Nanobody designs against glucosamine 6-phosphate N-acetyltransferase

Target sequence: MNEEYLFDKSLLEKLDFQPAKNVFNPFISAGNPGKGLCVRPLSTGDYDKGFMELLGQLTDSGHPTKEEFLEKFKAMKECVNTYFVTVIEDLNTNKIIGAATLVVEHKFIHRCSKRGHLEDVVVNNTYRGKQLGKLIVVTVTLLAKQLGCYKMSLECKDKLIPFYVSLGYKLEPGNSNSMVQRFNVAPS

Starting nanobody, numbered sequentially along the chain: QVQLQESGGGLEQAGDSLRLSCAASGLTGGITAMGWFRQAPGKEREFVAYIQFLFGRTYYTNSVKGRFTISRDNAKNTVYLQMNSLKPEDTAVYYCARVRPPPTGVSGVRADYWGQGTQVTVSS

All structures and binding effects described here were predicted by a model, and none is an experimental finding.

1. The starting nanobody served as the first template. In CDR2, the replacements were L to M at position 54 and F to Q at position 55. L54 had packed against target A20 and V138, and F55 against target T141, L142 and K145. Predicted binding was greatly reduced, and no reliable pose emerged. Polar glutamine may cover this largely nonpolar helical surface poorly, though methionine could share the blame.

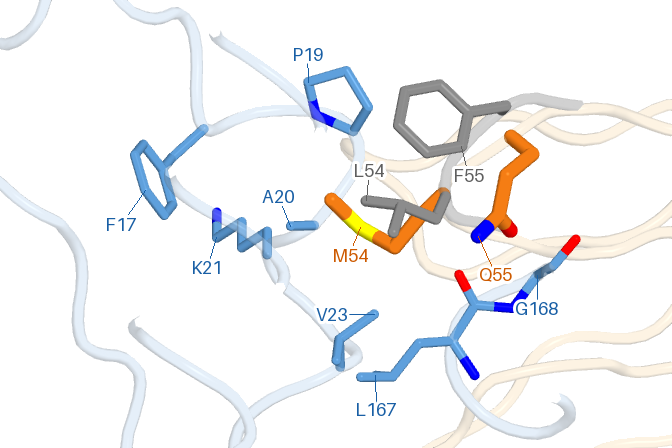
L to M at 54 and F to Q at 55, overlaid on the template pose near target A20, V23 and L167, with old side chains gray, new ones orange and target residues blue. Throughout, dashed lines are the polar contacts of just the one model drawn; the text goes by what most predictions agree on, which may be fewer bonds.

2. This mutant combined G to K at position 30 (CDR1) with P to V at position 103 (CDR3). G30 had grazed target residues 22 to 25, while P103 had packed against target I161 and L171 and shared a backbone hydrogen bond with L171. Predicted binding was essentially unchanged. K30 only brushed target N22, and nearby contacts shifted. V103 kept all of proline's contacts, suggesting that another compact nonpolar residue can serve here.

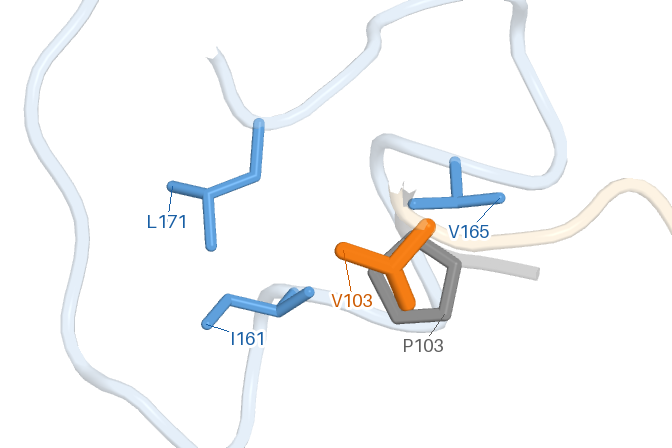
P to V at 103, beside target I161, V165 and L171.

3. CDR3 received T to R at position 104 and G to H at position 105. T104 had rested on target L171 and P173, and G105 had barely reached target K170. The mutant was predicted to bind worse and could not be placed confidently. A long, charged arginine may suit that nonpolar patch poorly, or the loop may need glycine's flexibility.

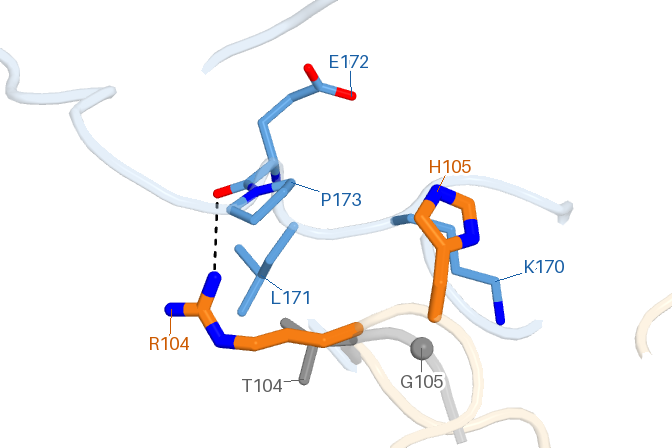
T to R at 104 and G to H at 105, near target K170, L171 and P173.

4. L to I at position 54 was paired with G to W at position 105. The leucine had contacted target A20 and V138, and the glycine had skimmed target K170. The pair was predicted to destabilize the complex severely, leaving the pose uncertain. Isoleucine's branching near the backbone or tryptophan's bulk could each have disturbed the fit.

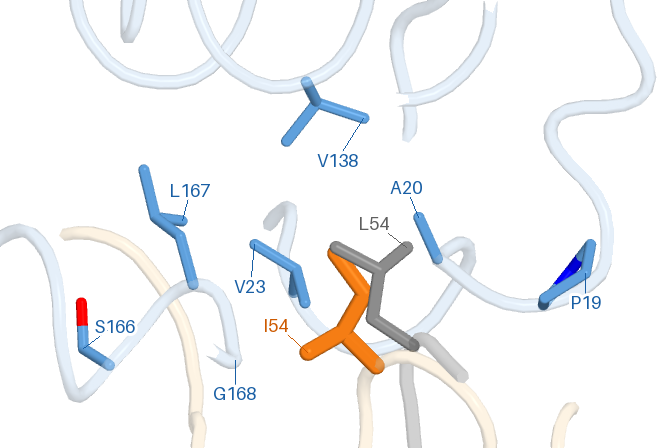
L to I at 54, among target A20, V23, V138 and L167.

5. The CDR1 replacements were L to K at position 27 and G to D at position 29. The L27 backbone had hydrogen-bonded to target N25, and G29 had lightly touched target V23, N25 and K134. Little change in affinity was expected. K27 made no steady contact, while D29 packed and hydrogen-bonded against N25, so one interaction may simply have replaced another.

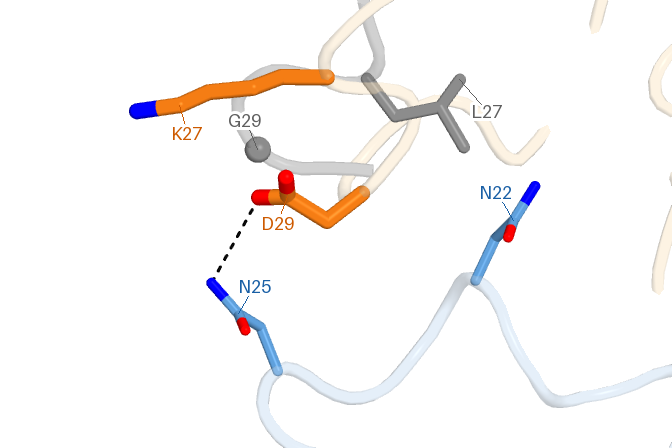
L to K at 27 and G to D at 29 near target N22 and N25, with the template overlaid on the new pose.

6. This CDR3 mutant carried P to A at position 102 and P to G at position 103. P102 had grazed target V165, and P103 had engaged target I161 and L171. Predicted binding fell sharply, with no dependable pose. Losing both prolines probably loosened the loop, and glycine lacks the nonpolar side chain that valine had supplied at 103.

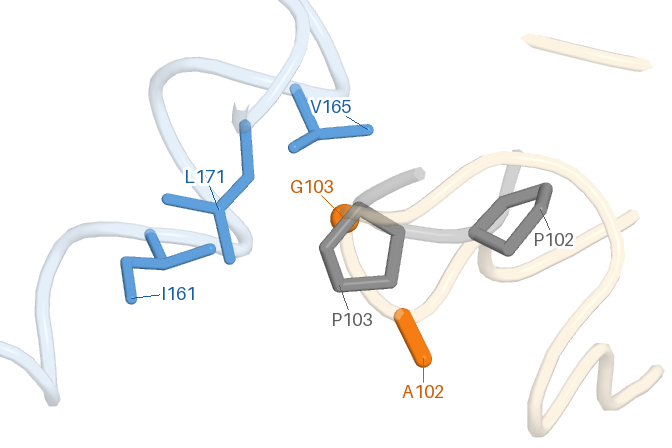
P to A at 102 and P to G at 103, near target I161, V165 and L171.

7. T to Q at position 104 came with G to Q at position 105, where the old residues had packed on target L171 and P173 and brushed target K170, respectively. A large loss of affinity was expected, and the pose was unresolved. As in mutant 3, longer polar side chains seemed unsuited to this stretch.

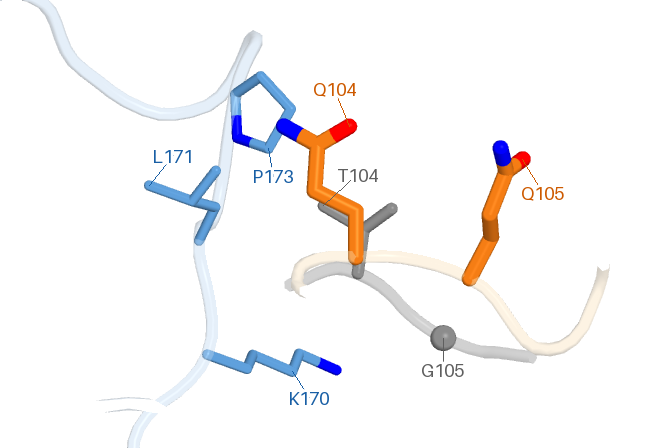
T to Q at 104 and G to Q at 105, near target K170, L171 and P173.

8. The replacements were T to L at position 28 (CDR1) and G to D at position 56 (CDR2). T28 had barely touched target N25, and G56 had no steady contact. Predicted binding was improved, and this mutant became the template. L28 only grazed target N22, D56 stayed out of steady contact, and binder N77 lost its hydrogen bond to N22. The contacts did not explain the gain.

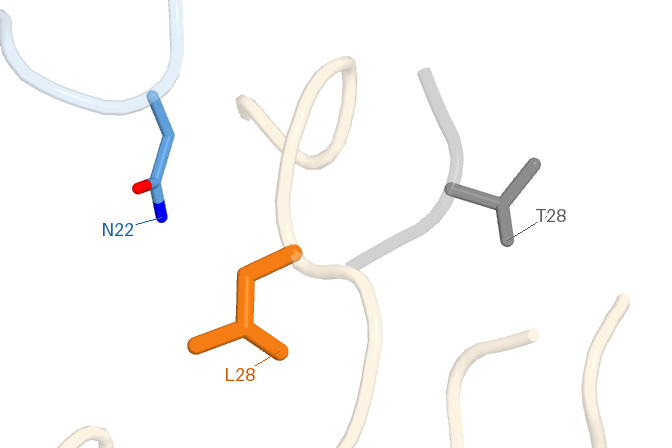
T to L at 28 beside target N22, with the previous template overlaid on the new pose.

9. Q to Y at position 52 (CDR2) was combined with T to V at position 104. Q52 had hydrogen-bonded to the backbone of target V165 and packed on G168, while T104 had lain against target L171 and P173. The mutant was predicted to bind far worse and had no trustworthy pose. Either replacement, or their combination, could have been responsible.

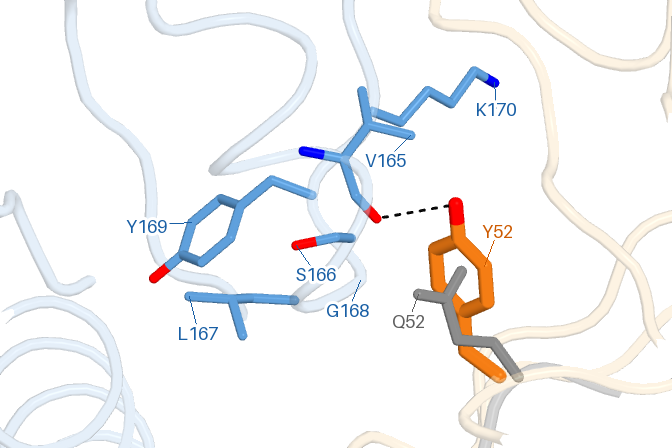
Q to Y at 52, beside target V165, G168 and K170.

10. R to F at position 100 (CDR3) accompanied T to V at position 104. R100 had no steady contact, and T104 had packed on target L171 and P173. Predicted binding stayed about level. F100 also made no steady contact, whereas V104 preserved the packing, probably because valine matches threonine's shape. Valine alone was therefore unlikely to explain mutant 9.

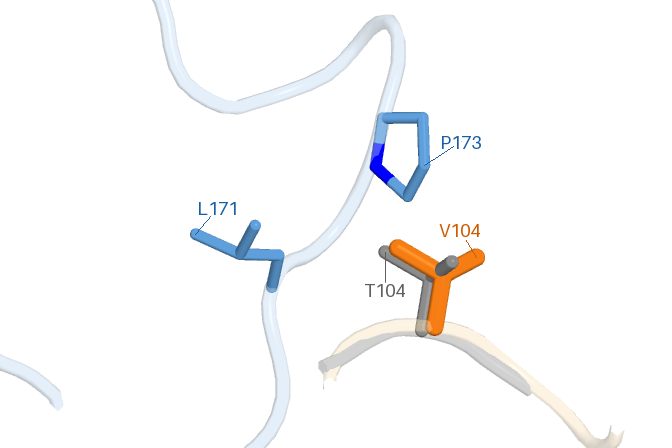
T to V at 104, against target L171 and P173.

11. CDR2 received Y to Q at position 50 and F to Y at position 55. Y50 had hydrogen-bonded to target K170, and F55 had covered target T141, L142 and K145. These replacements were predicted to destabilize the complex greatly, and no confident placement was found. Glutamine may not reach the lysine, or the added hydroxyl at 55 may fit poorly against the helix.

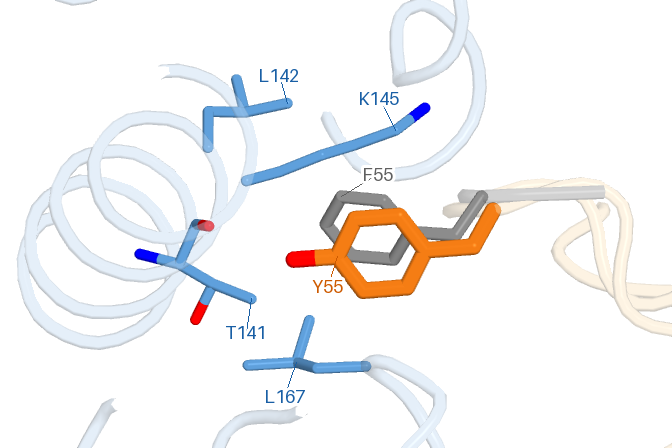
F to Y at 55, overlaid on the template pose near target T141, L142 and K145.

12. This mutant had I to V at position 31 (CDR1) and F to K at position 55. The I31 backbone had hydrogen-bonded to target N22, and F55 had packed on target T141, L142 and K145. Predicted binding was much reduced, without a reliable pose. Lysine was the likelier cause, since it removed the ring and would put a positive charge near K145.

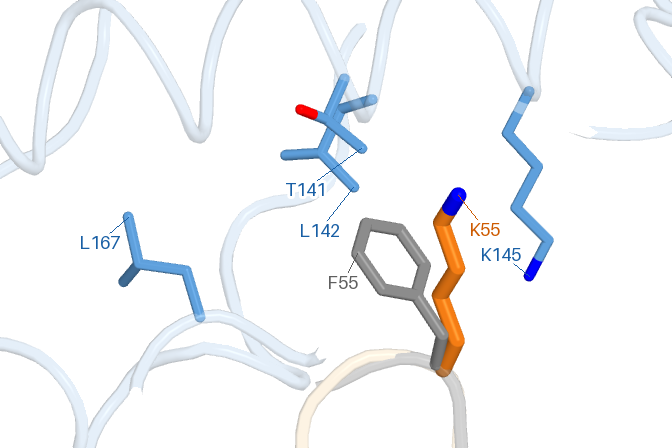
F to K at 55, overlaid on the template pose near target T141, L142 and K145.

13. L to I at position 28 was joined by P to K at position 102. L28 had brushed target N22, and the P102 backbone had hydrogen-bonded to target K170. Affinity was expected to drop steeply. Both contacts survived, however, and binder P103 gained packing on target V165. The contacts left the loss unexplained, although lysine may have relaxed the loop or been repelled by K170.

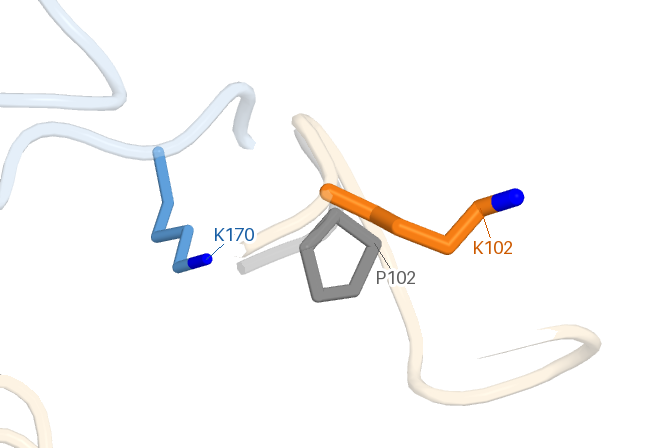
P to K at 102, beside target K170.

14. The replacements were F to D at position 53 and L to I at position 54. In this template, F53 had grazed target P19 and N22, and L54 had packed on target A20. The mutant was predicted to bind much worse, with its pose in doubt. Aspartate may be costly to bury here, but isoleucine had also been present in mutant 4.

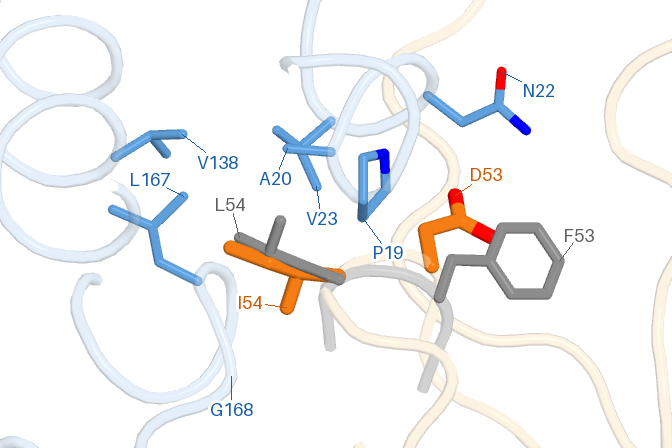
F to D at 53 and L to I at 54, near target P19, A20 and N22.

15. L to I at position 54 was paired with P to R at position 102. L54 had contacted target A20, and the P102 backbone had bonded to target K170. Predicted binding was reduced. I54 packed more widely, on target A20, V23, V138 and L167, but R102 lost the K170 bond and binder I31 lost its bond to target N22. Those losses may have outweighed the extra packing.

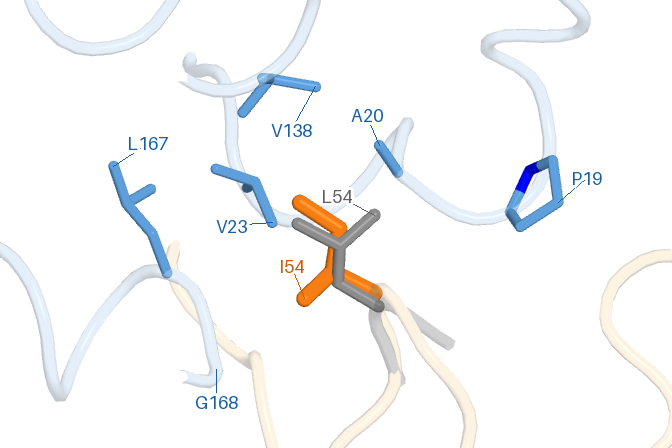
L to I at 54, among target A20, V23, V138 and L167.

16. CDR2 carried Q to Y at position 52 and R to N at position 57. Q52 had bonded to the backbone of target V165 and packed on G168, while R57 had no steady contact. The pair was expected to enhance affinity, and this mutant became the template. Y52 kept both contacts and added packing on target K170, while N57 made no steady contact. Binder T32 gained a hydrogen bond to the backbone of target S166. A ring against the lysine's hydrocarbon stem plausibly helped, but tyrosine had also appeared in mutant 9, so its benefit may depend on the accompanying replacement.

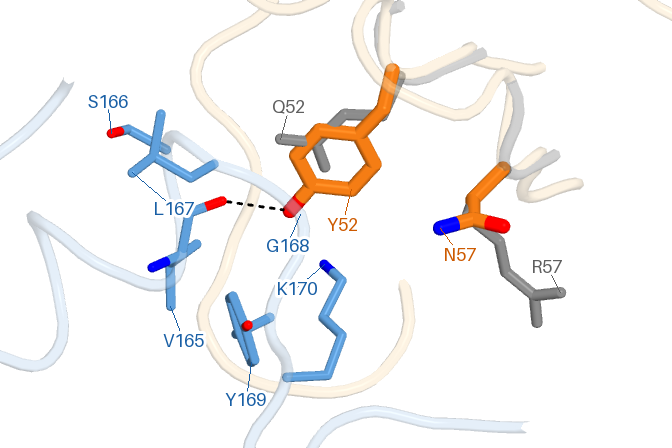
Q to Y at 52 and R to N at 57, near target V165, G168 and K170.

17. G to I at position 30 came with L to V at position 54. G30 had shared a backbone hydrogen bond with target N22, and L54 had packed on target A20 and V138. Predicted binding was greatly reduced. I30 packed on target V23 and N25 but lost the bond, and V54 touched target A20, V23 and L167 but no longer V138. Binder L28 and T32 also lost contacts. Isoleucine may have distorted CDR1, and valine may have been too short.

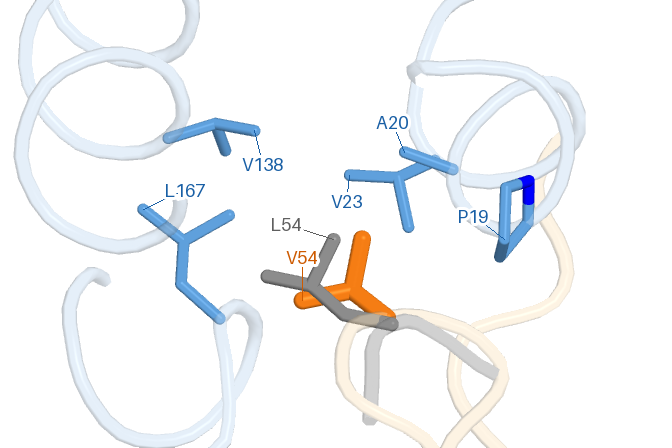
L to V at 54, among target A20, V23, V138 and L167.

Mutant 16 was the best design overall, carrying T to L at position 28, Q to Y at position 52, G to D at position 56 and R to N at position 57. It was predicted to bind far better than the starting nanobody, with moderate confidence in the modelled interface.

Final sequence: QVQLQESGGGLEQAGDSLRLSCAASGLLGGITAMGWFRQAPGKEREFVAYIYFLFDNTYYTNSVKGRFTISRDNAKNTVYLQMNSLKPEDTAVYYCARVRPPPTGVSGVRADYWGQGTQVTVSS

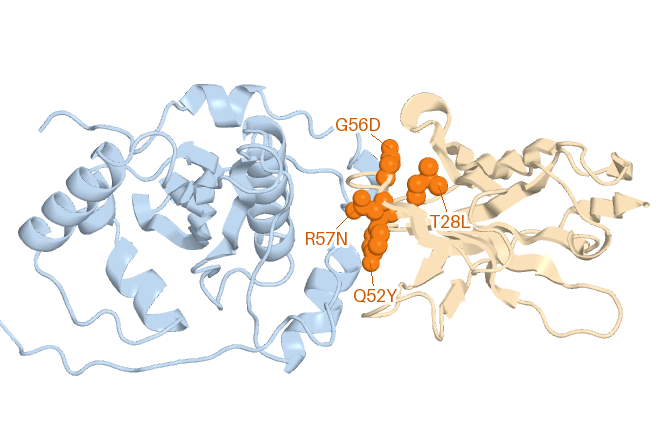
The final complex, with the target pale blue, the nanobody pale orange and side chains that differ from the start as orange spheres.

The predictions favored a nonpolar CDR2 tip, with binder L54 on target A20 and V138 and binder F55 on target T141, L142 and K145. Around target K170 they favored tyrosines, with binder Y50 hydrogen-bonding to it and Y52 packing on it while bonding to the V165 backbone. CDR3 suited proline at 102, compact proline or valine at 103 against target I161 and L171, threonine or valine at 104 against target L171 and P173, and glycine at 105. Binder G30 and I31 held target N22 through backbone bonds, T32 engaged target V23 and S166, and framework R72, N74 and N77 bonded to target Q18, P19 and K21.

The predictions argued against even conservative replacements at 54 and 55, against losing P102 or G105, and against long polar side chains at 104. Because every mutant carried two replacements, these preferences remain inferences rather than isolated effects.